The target is a bacterial Zn-ribbon domain-containing OB-fold protein. Its binding site combines a largely hydrophobic helical stretch near the N-terminus with a set of β-strands and their neighboring loops.

Target sequence: MYVRSAMHKRRWCTLKVALCPVMQHSSWGLMMSKATKIQPRPTTVSEPYWQGCSDKELRLQFCTSCNKHQFYPRIVCSTCGSSELEWQKASGQGTIASFTVVRRGVSEAYTAPYLVALIDLAEGVRMMSQVLTSNPDDGRLRVGANVAVSFVEWSPEMMVPVFTLA

The binder is a three-helix miniprotein of 89 residues, which starts as: NPDEEEELREAREVLELILFILQNMNRFYQANGGEPMAHAFVQMYISAVRKLLENAAEGVLPDPDEVEDIVEAVIFLFKSLVEEFFPGQ

Predicted starting complex, target first:
Amino acid sequence: MYVRSAMHKRRWCTLKVALCPVMQHSSWGLMMSKATKIQPRPTTVSEPYWQGCSDKELRLQFCTSCNKHQFYPRIVCSTCGSSELEWQKASGQGTIASFTVVRRGVSEAYTAPYLVALIDLAEGVRMMSQVLTSNPDDGRLRVGANVAVSFVEWSPEMMVPVFTLA
Amino acid sequence: NPDEEEELREAREVLELILFILQNMNRFYQANGGEPMAHAFVQMYISAVRKLLENAAEGVLPDPDEVEDIVEAVIFLFKSLVEEFFPGQ
Repeated sequence: MYVRSAMHKRRWCTLKVALCPVMQHSSWGLMMSKATKIQPRPTTVSEPYWQGCSDKELRLQFCTSCNKHQFYPRIVCSTCGSSELEWQKASGQGTIASFTVVRRGVSEAYTAPYLVALIDLAEGVRMMSQVLTSNPDDGRLRVGANVAVSFVEWSPEMMVPVFTLA
Repeated sequence: NPDEEEELREAREVLELILFILQNMNRFYQANGGEPMAHAFVQMYISAVRKLLENAAEGVLPDPDEVEDIVEAVIFLFKSLVEEFFPGQ
């Protein structure tokens, strides 16, 4: 049986070591080089998505030239470069592609537990969202689990999608 | 108390590293756009880590379980950024 203070020292070291691969990743330098200037983004391209969230409706862009949905919103199709994009209501159905569990909340505004997840939507695009749960150790919370969208207030005047097990 | 001061120093080093990573991801999203919830999570964790650093400066040791969750979330967020913008890297 070992002293608790020795376990704490090992934990901080372990956490620091876990972060090292981020800065050693080949893409880290590319990310930093493209982050050299903060510019305002045009908000008009994403406005229908956010209006959809306010209306409790998930909206995706659809390219009529290549017949594919896309996310996140862009001024042109990321696949073929066409400007022939329209907004469509999505089904709100998807599966968990990957996730990490947040067991302890960092503020009163974001009640743990929840998952931070990538969701593969039925429309063939991937988005990031929370998966809400009262039990993060639920065996049904796994890659491939079926989920459905609902909407919550992220901050005053901002509704965002979240997902729950379907 | 030297043991507590050393542990606070170690915790602060981890939190400062987390903040450095998050701030660079935040600048990237501001310049390039991307997944809106990924950017929102980055901003949320910046705020959370700054609060933990303020508490540590006042001698309050952060909860290692809470910091571990943040580390795992940051690694997840970085991997998601790489998949979105630098596929095949």

Nothing here is measured in a lab: the structures are predicted, and each effect is judged from a computed assessment of the interface. Every mutant is compared with the parent sequence, meaning the best design so far. Mutations are always in the binder, and because they come in pairs, an outcome belongs to the pair.

P64M+F76S is predicted to impair binding severely. In the parent sequence, Phe76 of helix 3 lies against the target strands at Ser98 to Thr100, Val116 to Leu118, and Met128. Serine only grazes target Met128, while binder Met64 keeps the proline's partners and adds target His8. Uncovering the strand surface is the likelier cause.

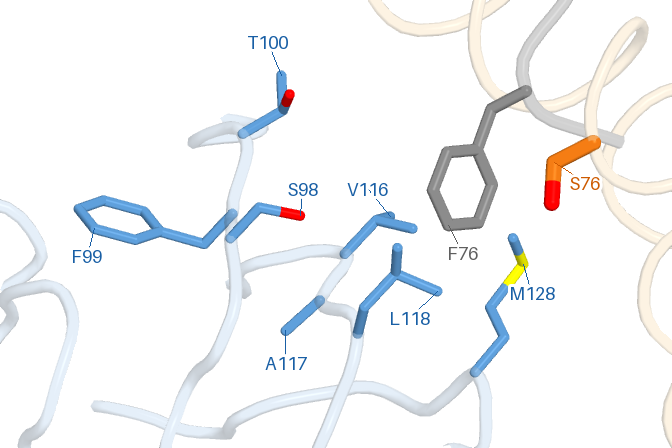
F76S beside target Thr100, Val116, Leu118 and Met128, with the old side chain in gray, the new one in orange and target residues in blue. Dashes in these pictures mark polar contacts in a single prediction; the description keeps to bonds found in a majority of the models.

With E35R+E68S, predicted affinity decreases. Binder Glu35, in the loop before helix 2, hydrogen-bonds to the backbone of target Met128. Arginine, whose side chain donates hydrogen bonds instead of accepting them, moves to target Tyr72. On helix 3, Ser68 gives up a salt bridge to target Arg11, so either loss could contribute.

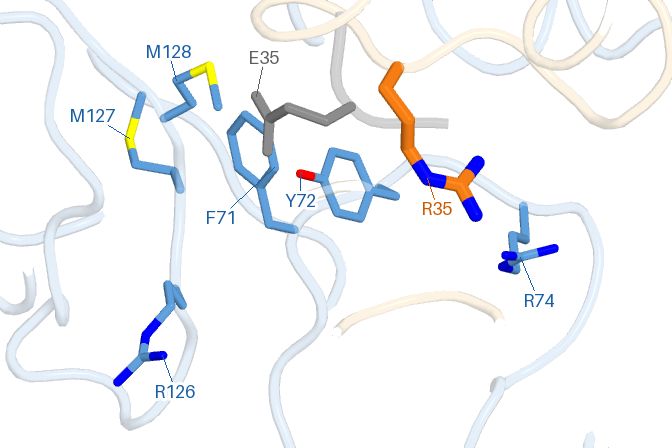
E35R with target Phe71, Tyr72, Met127 and Met128.

A38L+F76T is a much poorer predicted binder. Ala38 of helix 2 rests on target Met128, but in the mutant the pose shifts and the leucine meets target Tyr72. Of the phenylalanine's partners, binder Thr76 retains only Leu118. Added bulk in one place and missing bulk in another may together unseat the binder.

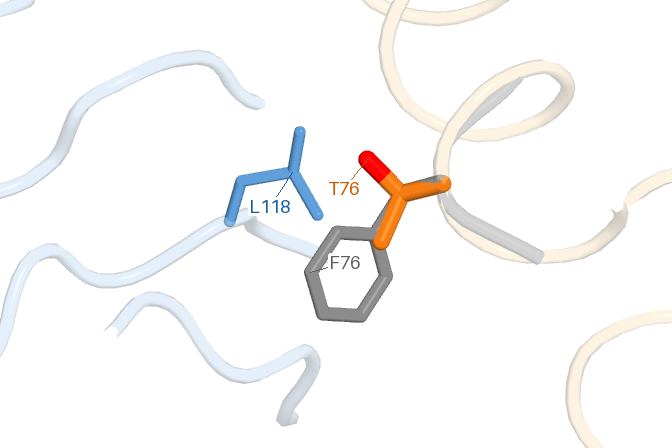
F76T near target Leu118, with the old binder laid onto the new pose.

F41L+E66Q is predicted to stabilize the complex and becomes the parent sequence. On helix 2, Leu41 stays against the hydrophobic target residues Val116, Met128 and Trp154 while releasing Ser129 and Gln130. On helix 3, Gln66 trades contact with target Val106 for contact with Arg104 and a hydrogen bond to the Gly105 backbone. The gain could come from an easier hydrophobic fit, a better hold on that target loop, or both.

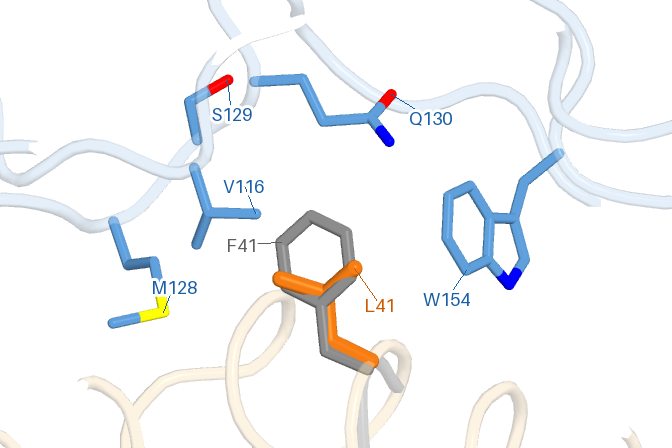
F41L among target Val116, Met128, Ser129, Gln130 and Trp154.

Q30E+E72N increases predicted affinity, and both mutations are carried forward. Binder position 30, in helix 1, has no steady target partner before or after, and position 72, in helix 3, only brushes target Thr100 either way. The contacts do not explain this gain.

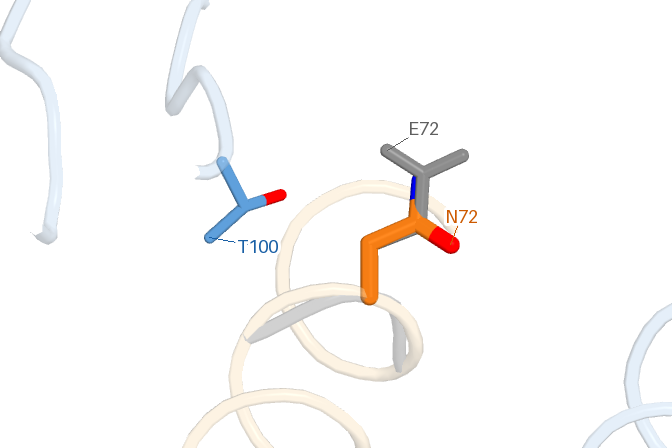
E72N next to target Thr100.

N1Y+Y45V is predicted to be harmful. The binder's first residue makes no lasting contact in either form. Tyr45 of helix 2 leans on target Val106 and hydrogen-bonds to target Tyr114, whereas the shorter valine reaches neither, which plausibly loosens this part of the interface.

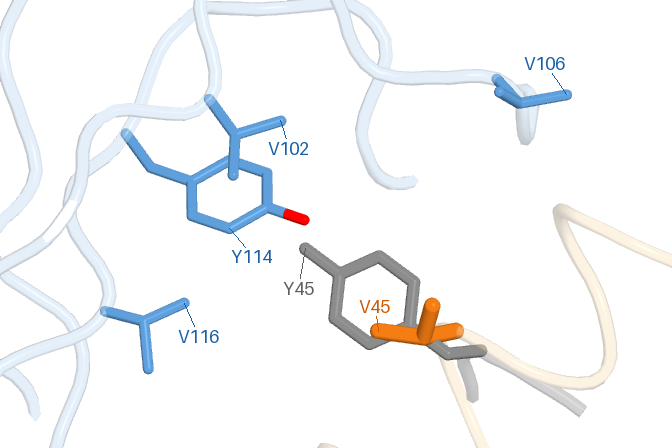
Y45V with target Val102, Val106, Tyr114 and Val116.

Predicted affinity decreases sharply for F20M+F76V. Met20 in helix 1 keeps the same target partners, Met23 and Trp28. Binder Val76 still touches part of the strand surface but misses target Ser98, Phe99 and Met128, suggesting that hydrophobicity without a broad ring is insufficient here.

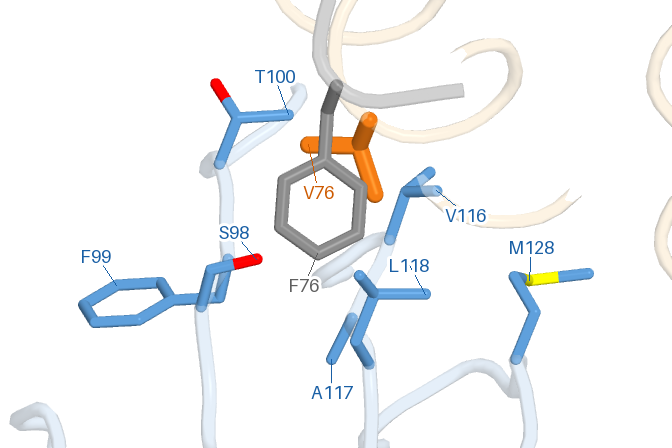
F76V against target Ser98 to Thr100, Val116 to Leu118, and Met128.

E7A+F76Y is predicted to be harmless but brings no gain, so the parent sequence stays. Binder Tyr76 covers much the same surface as phenylalanine and adds hydrogen bonds to target Ser98 and the Leu118 backbone. Ala7 in helix 1 loses hydrogen bonds to target His8 and Trp12. Another aromatic ring thus appears acceptable at position 76, although opposing effects could be cancelling.

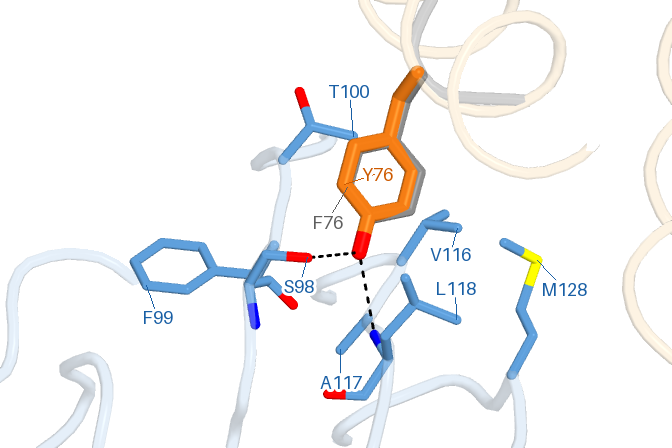
F76Y with target Ser98, Thr100, Val116 and Leu118.

N24I+R27F is predicted to destabilize the complex. Both mutations are in helix 1: Ile24 adds target Met31 to the asparagine's partners, Trp28 and Met32, and Phe27 settles on target Ala35, which arginine hardly reaches. The contacts offer no clear reason for the decline, and more hydrophobic contact evidently does not guarantee a better prediction.

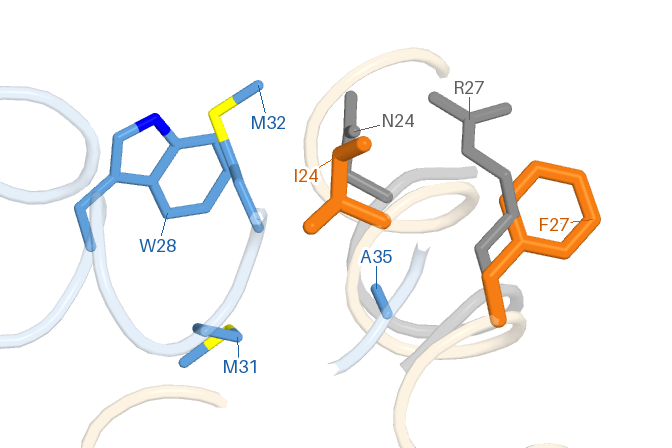
N24I+R27F beside target Trp28, Met31, Met32 and Ala35.

P36I+A48K is a poorer predicted binder. At the start of helix 2, Ile36 keeps target Trp50 and Phe71 and spreads onto Ser46, Tyr49 and Pro73. Binder Lys48 gains target Tyr110 and a hydrogen bond to Tyr114, but binder Met44 and Tyr45 lose target Val106. The lysine may displace its neighbors, or the helix may miss proline, which suits a first turn.

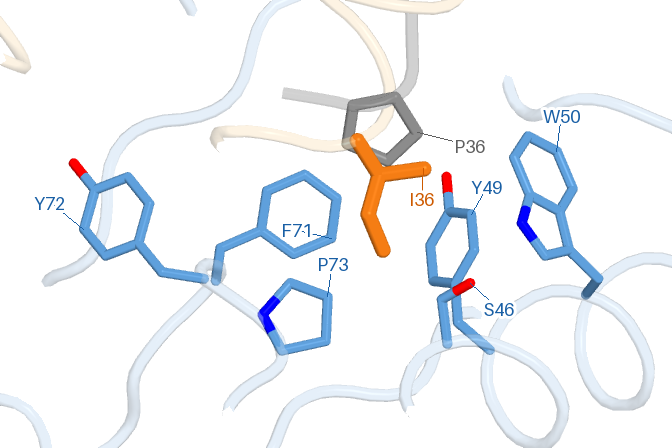
P36I among target Tyr49, Trp50, Phe71 and Pro73.

A11V+F76D is predicted to be very harmful. The mutant cannot be placed reliably on the target, so its contacts are unknown. In the parent sequence, Ala11 of helix 1 sits against target Trp12, where valine might crowd. Aspartate at binder position 76 would bring a charge onto the largely nonpolar patch the ring covers, which is probably costly.

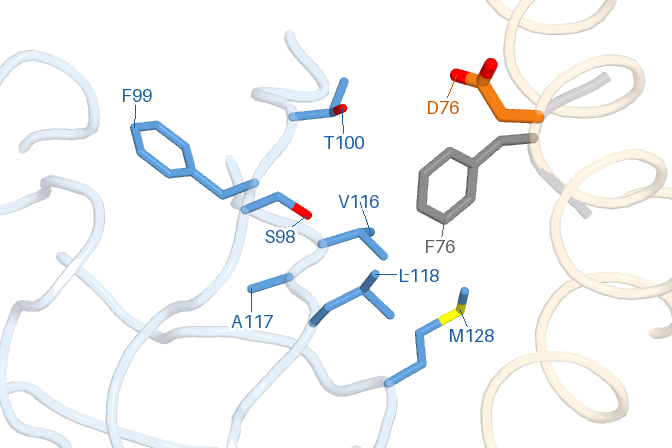
F76D with target Phe99, Val116, Leu118 and Met128.

E13K+L41P greatly decreases predicted affinity. Reversing the charge at position 13 of helix 1 removes a salt bridge to target Lys16. Binder Pro41 loses the leucine's packing against target Met128 and Trp154, and binder Glu35 loses its hydrogen bond to the target backbone. Proline within helix 2 may distort it and disturb the preceding loop.

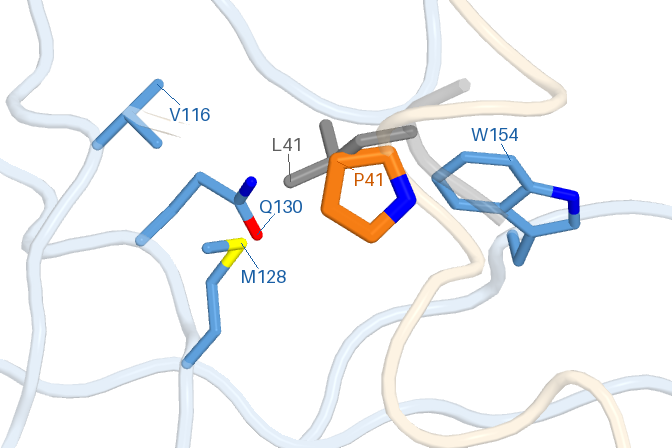
L41P near target Val116, Met128, Gln130 and Trp154.

E7D+E68H leaves predicted affinity about the same and is not kept. Binder Asp7 leaves target His8 and Trp12 for a hydrogen bond with Tyr2 and a salt bridge with Arg4, and nearby helix 1 residues join it there. Binder His68 still touches target Leu15 but lacks the salt bridge to Arg11. A gain at one site may offset a loss at the other.

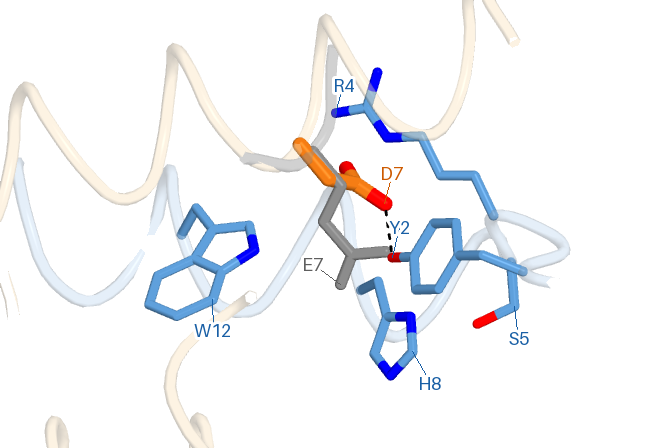
E7D with target Tyr2, Arg4, His8 and Trp12.

E35D+Q66E is predicted to be neutral, and the parent sequence is retained. The shorter Asp35 in the binder loop preserves the hydrogen bond to the target Met128 backbone while letting go of Phe71 and Met127. Restoring glutamate at binder position 66 keeps contact with target Arg104 but removes the bond to the Gly105 backbone.

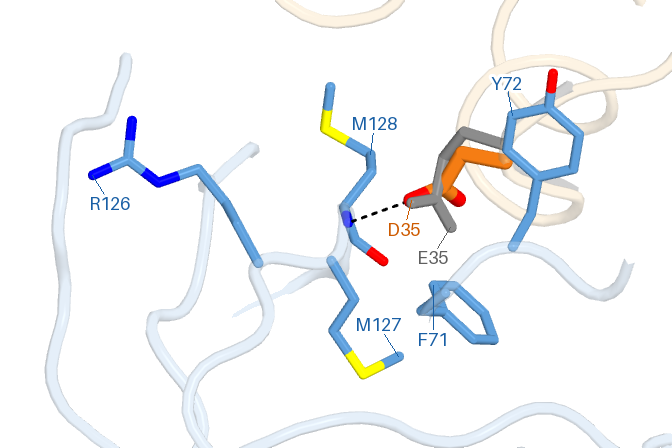
E35D beside target Phe71, Met127 and Met128.

A38V+L61I is predicted to impair binding. Binder Val38 touches target Met128 just as alanine does, and binder loop position 61 only skims target Trp12 in either form, so the contacts leave the result unexplained. Together with the A38L mutant, it hints that room is limited at position 38, though neither mutant isolates that effect.

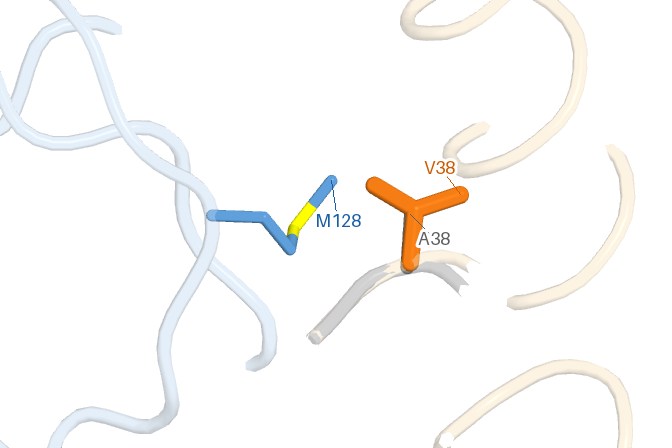
A38V against target Met128.

I21L+F76V is predicted to destabilize the complex strongly. Leu21 in helix 1 keeps target Leu19, Val22, Met23 and Trp28, although other residues along that helix lose contacts. Binder Val76 again covers only part of the strand surface. Its similar outcome alongside two different mutations points toward the missing ring.

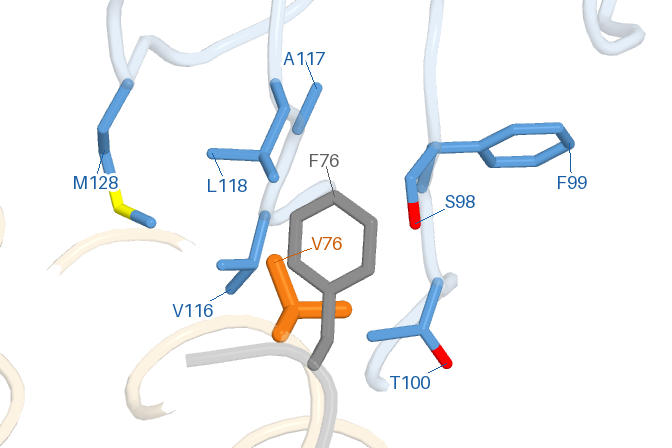
F76V with target Ser98, Thr100, Val116, Leu118 and Met128.

M44E+F78M is a far poorer predicted binder. Met44 in helix 2 lies among target Val106, Tyr110 and Trp154. Glutamate gains a hydrogen bond to target Ser107 but loses Tyr110 and puts a charge in hydrophobic surroundings. In helix 3, Met78 keeps target Val22, Trp28 and Met31 but loses His25. Either the charge or the loss of the ring could be responsible.

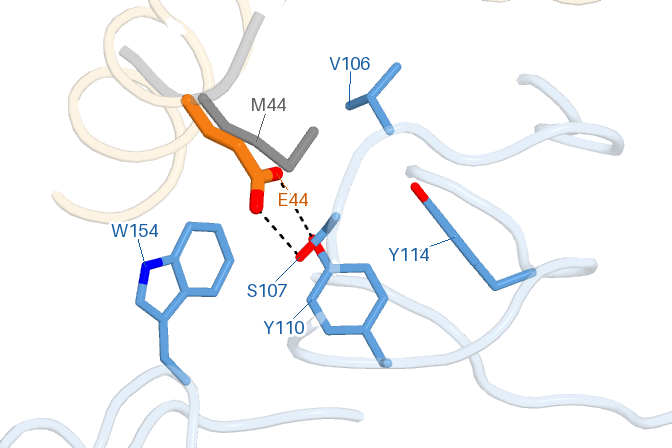
M44E among target Val106, Ser107, Tyr110 and Trp154.

E7D+E35D is predicted to improve binding and becomes the parent sequence. Binder Asp7 again engages target Tyr2 and Arg4, and binder Asp35 holds the target Met128 backbone. The hydrogen bond from binder Tyr45 to target Tyr114 disappears, so it seems dispensable. Each aspartate appears earlier in a neutral pair: E68H and Q66E may mask a benefit there, or the two aspartates may help appreciably only together.

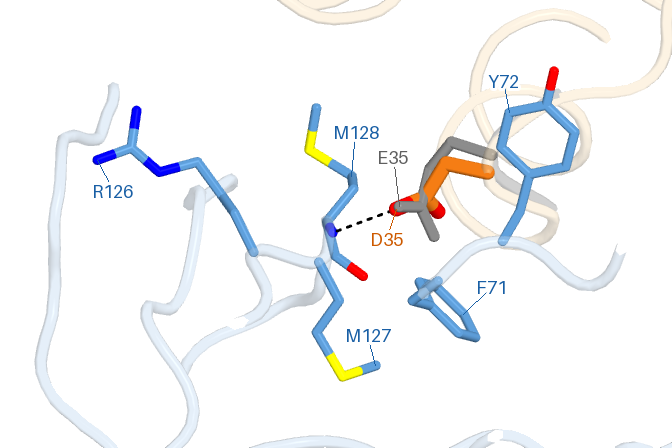
E35D with target Phe71, Tyr72, Arg126, Met127 and Met128.

The best design overall is E7D+Q30E+E35D+F41L+E66Q+E72N, a far better predicted binder than the starting design, with a confidently modelled interface.

Final sequence: NPDEEEDLREAREVLELILFILQNMNRFYEANGGDPMAHALVQMYISAVRKLLENAAEGVLPDPDQVEDIVNAVIFLFKSLVEEFFPGQ

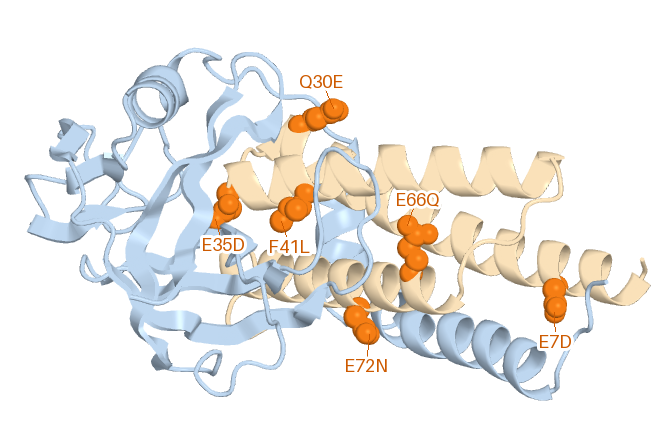
The whole final complex, with the target in pale blue, the binder in pale orange and side chains that differ from the start as orange spheres.

Against this target, the predictions most consistently favor an aromatic ring at binder position 76, phenylalanine or apparently tyrosine, spanning the target strands around Thr100, Val116 and Leu118. On helix 2 they favor a small Ala38 and nonpolar Leu41 against target Met128, with Met44 and Tyr45 covering target Val106. The target's helical stretch is met by hydrophobic binder residues such as Ile21 and Phe78.

Around this core, the favored polar residues have specific partners. Binder Asp7, Glu13 and Glu68 pair with target Arg4, Lys16 and Arg11, respectively, while binder Asp35 and Gln66 bond to the target backbone at Met128 and Gly105.

With the caution that all the evidence comes from paired mutations, the predictions disfavor small or charged side chains at binder position 76, extra bulk at 38, proline at 41, an acid at 44, a short side chain at 45, and positive charge at 13 or 35. They also give no support to enlarging side chains simply to touch more of the target.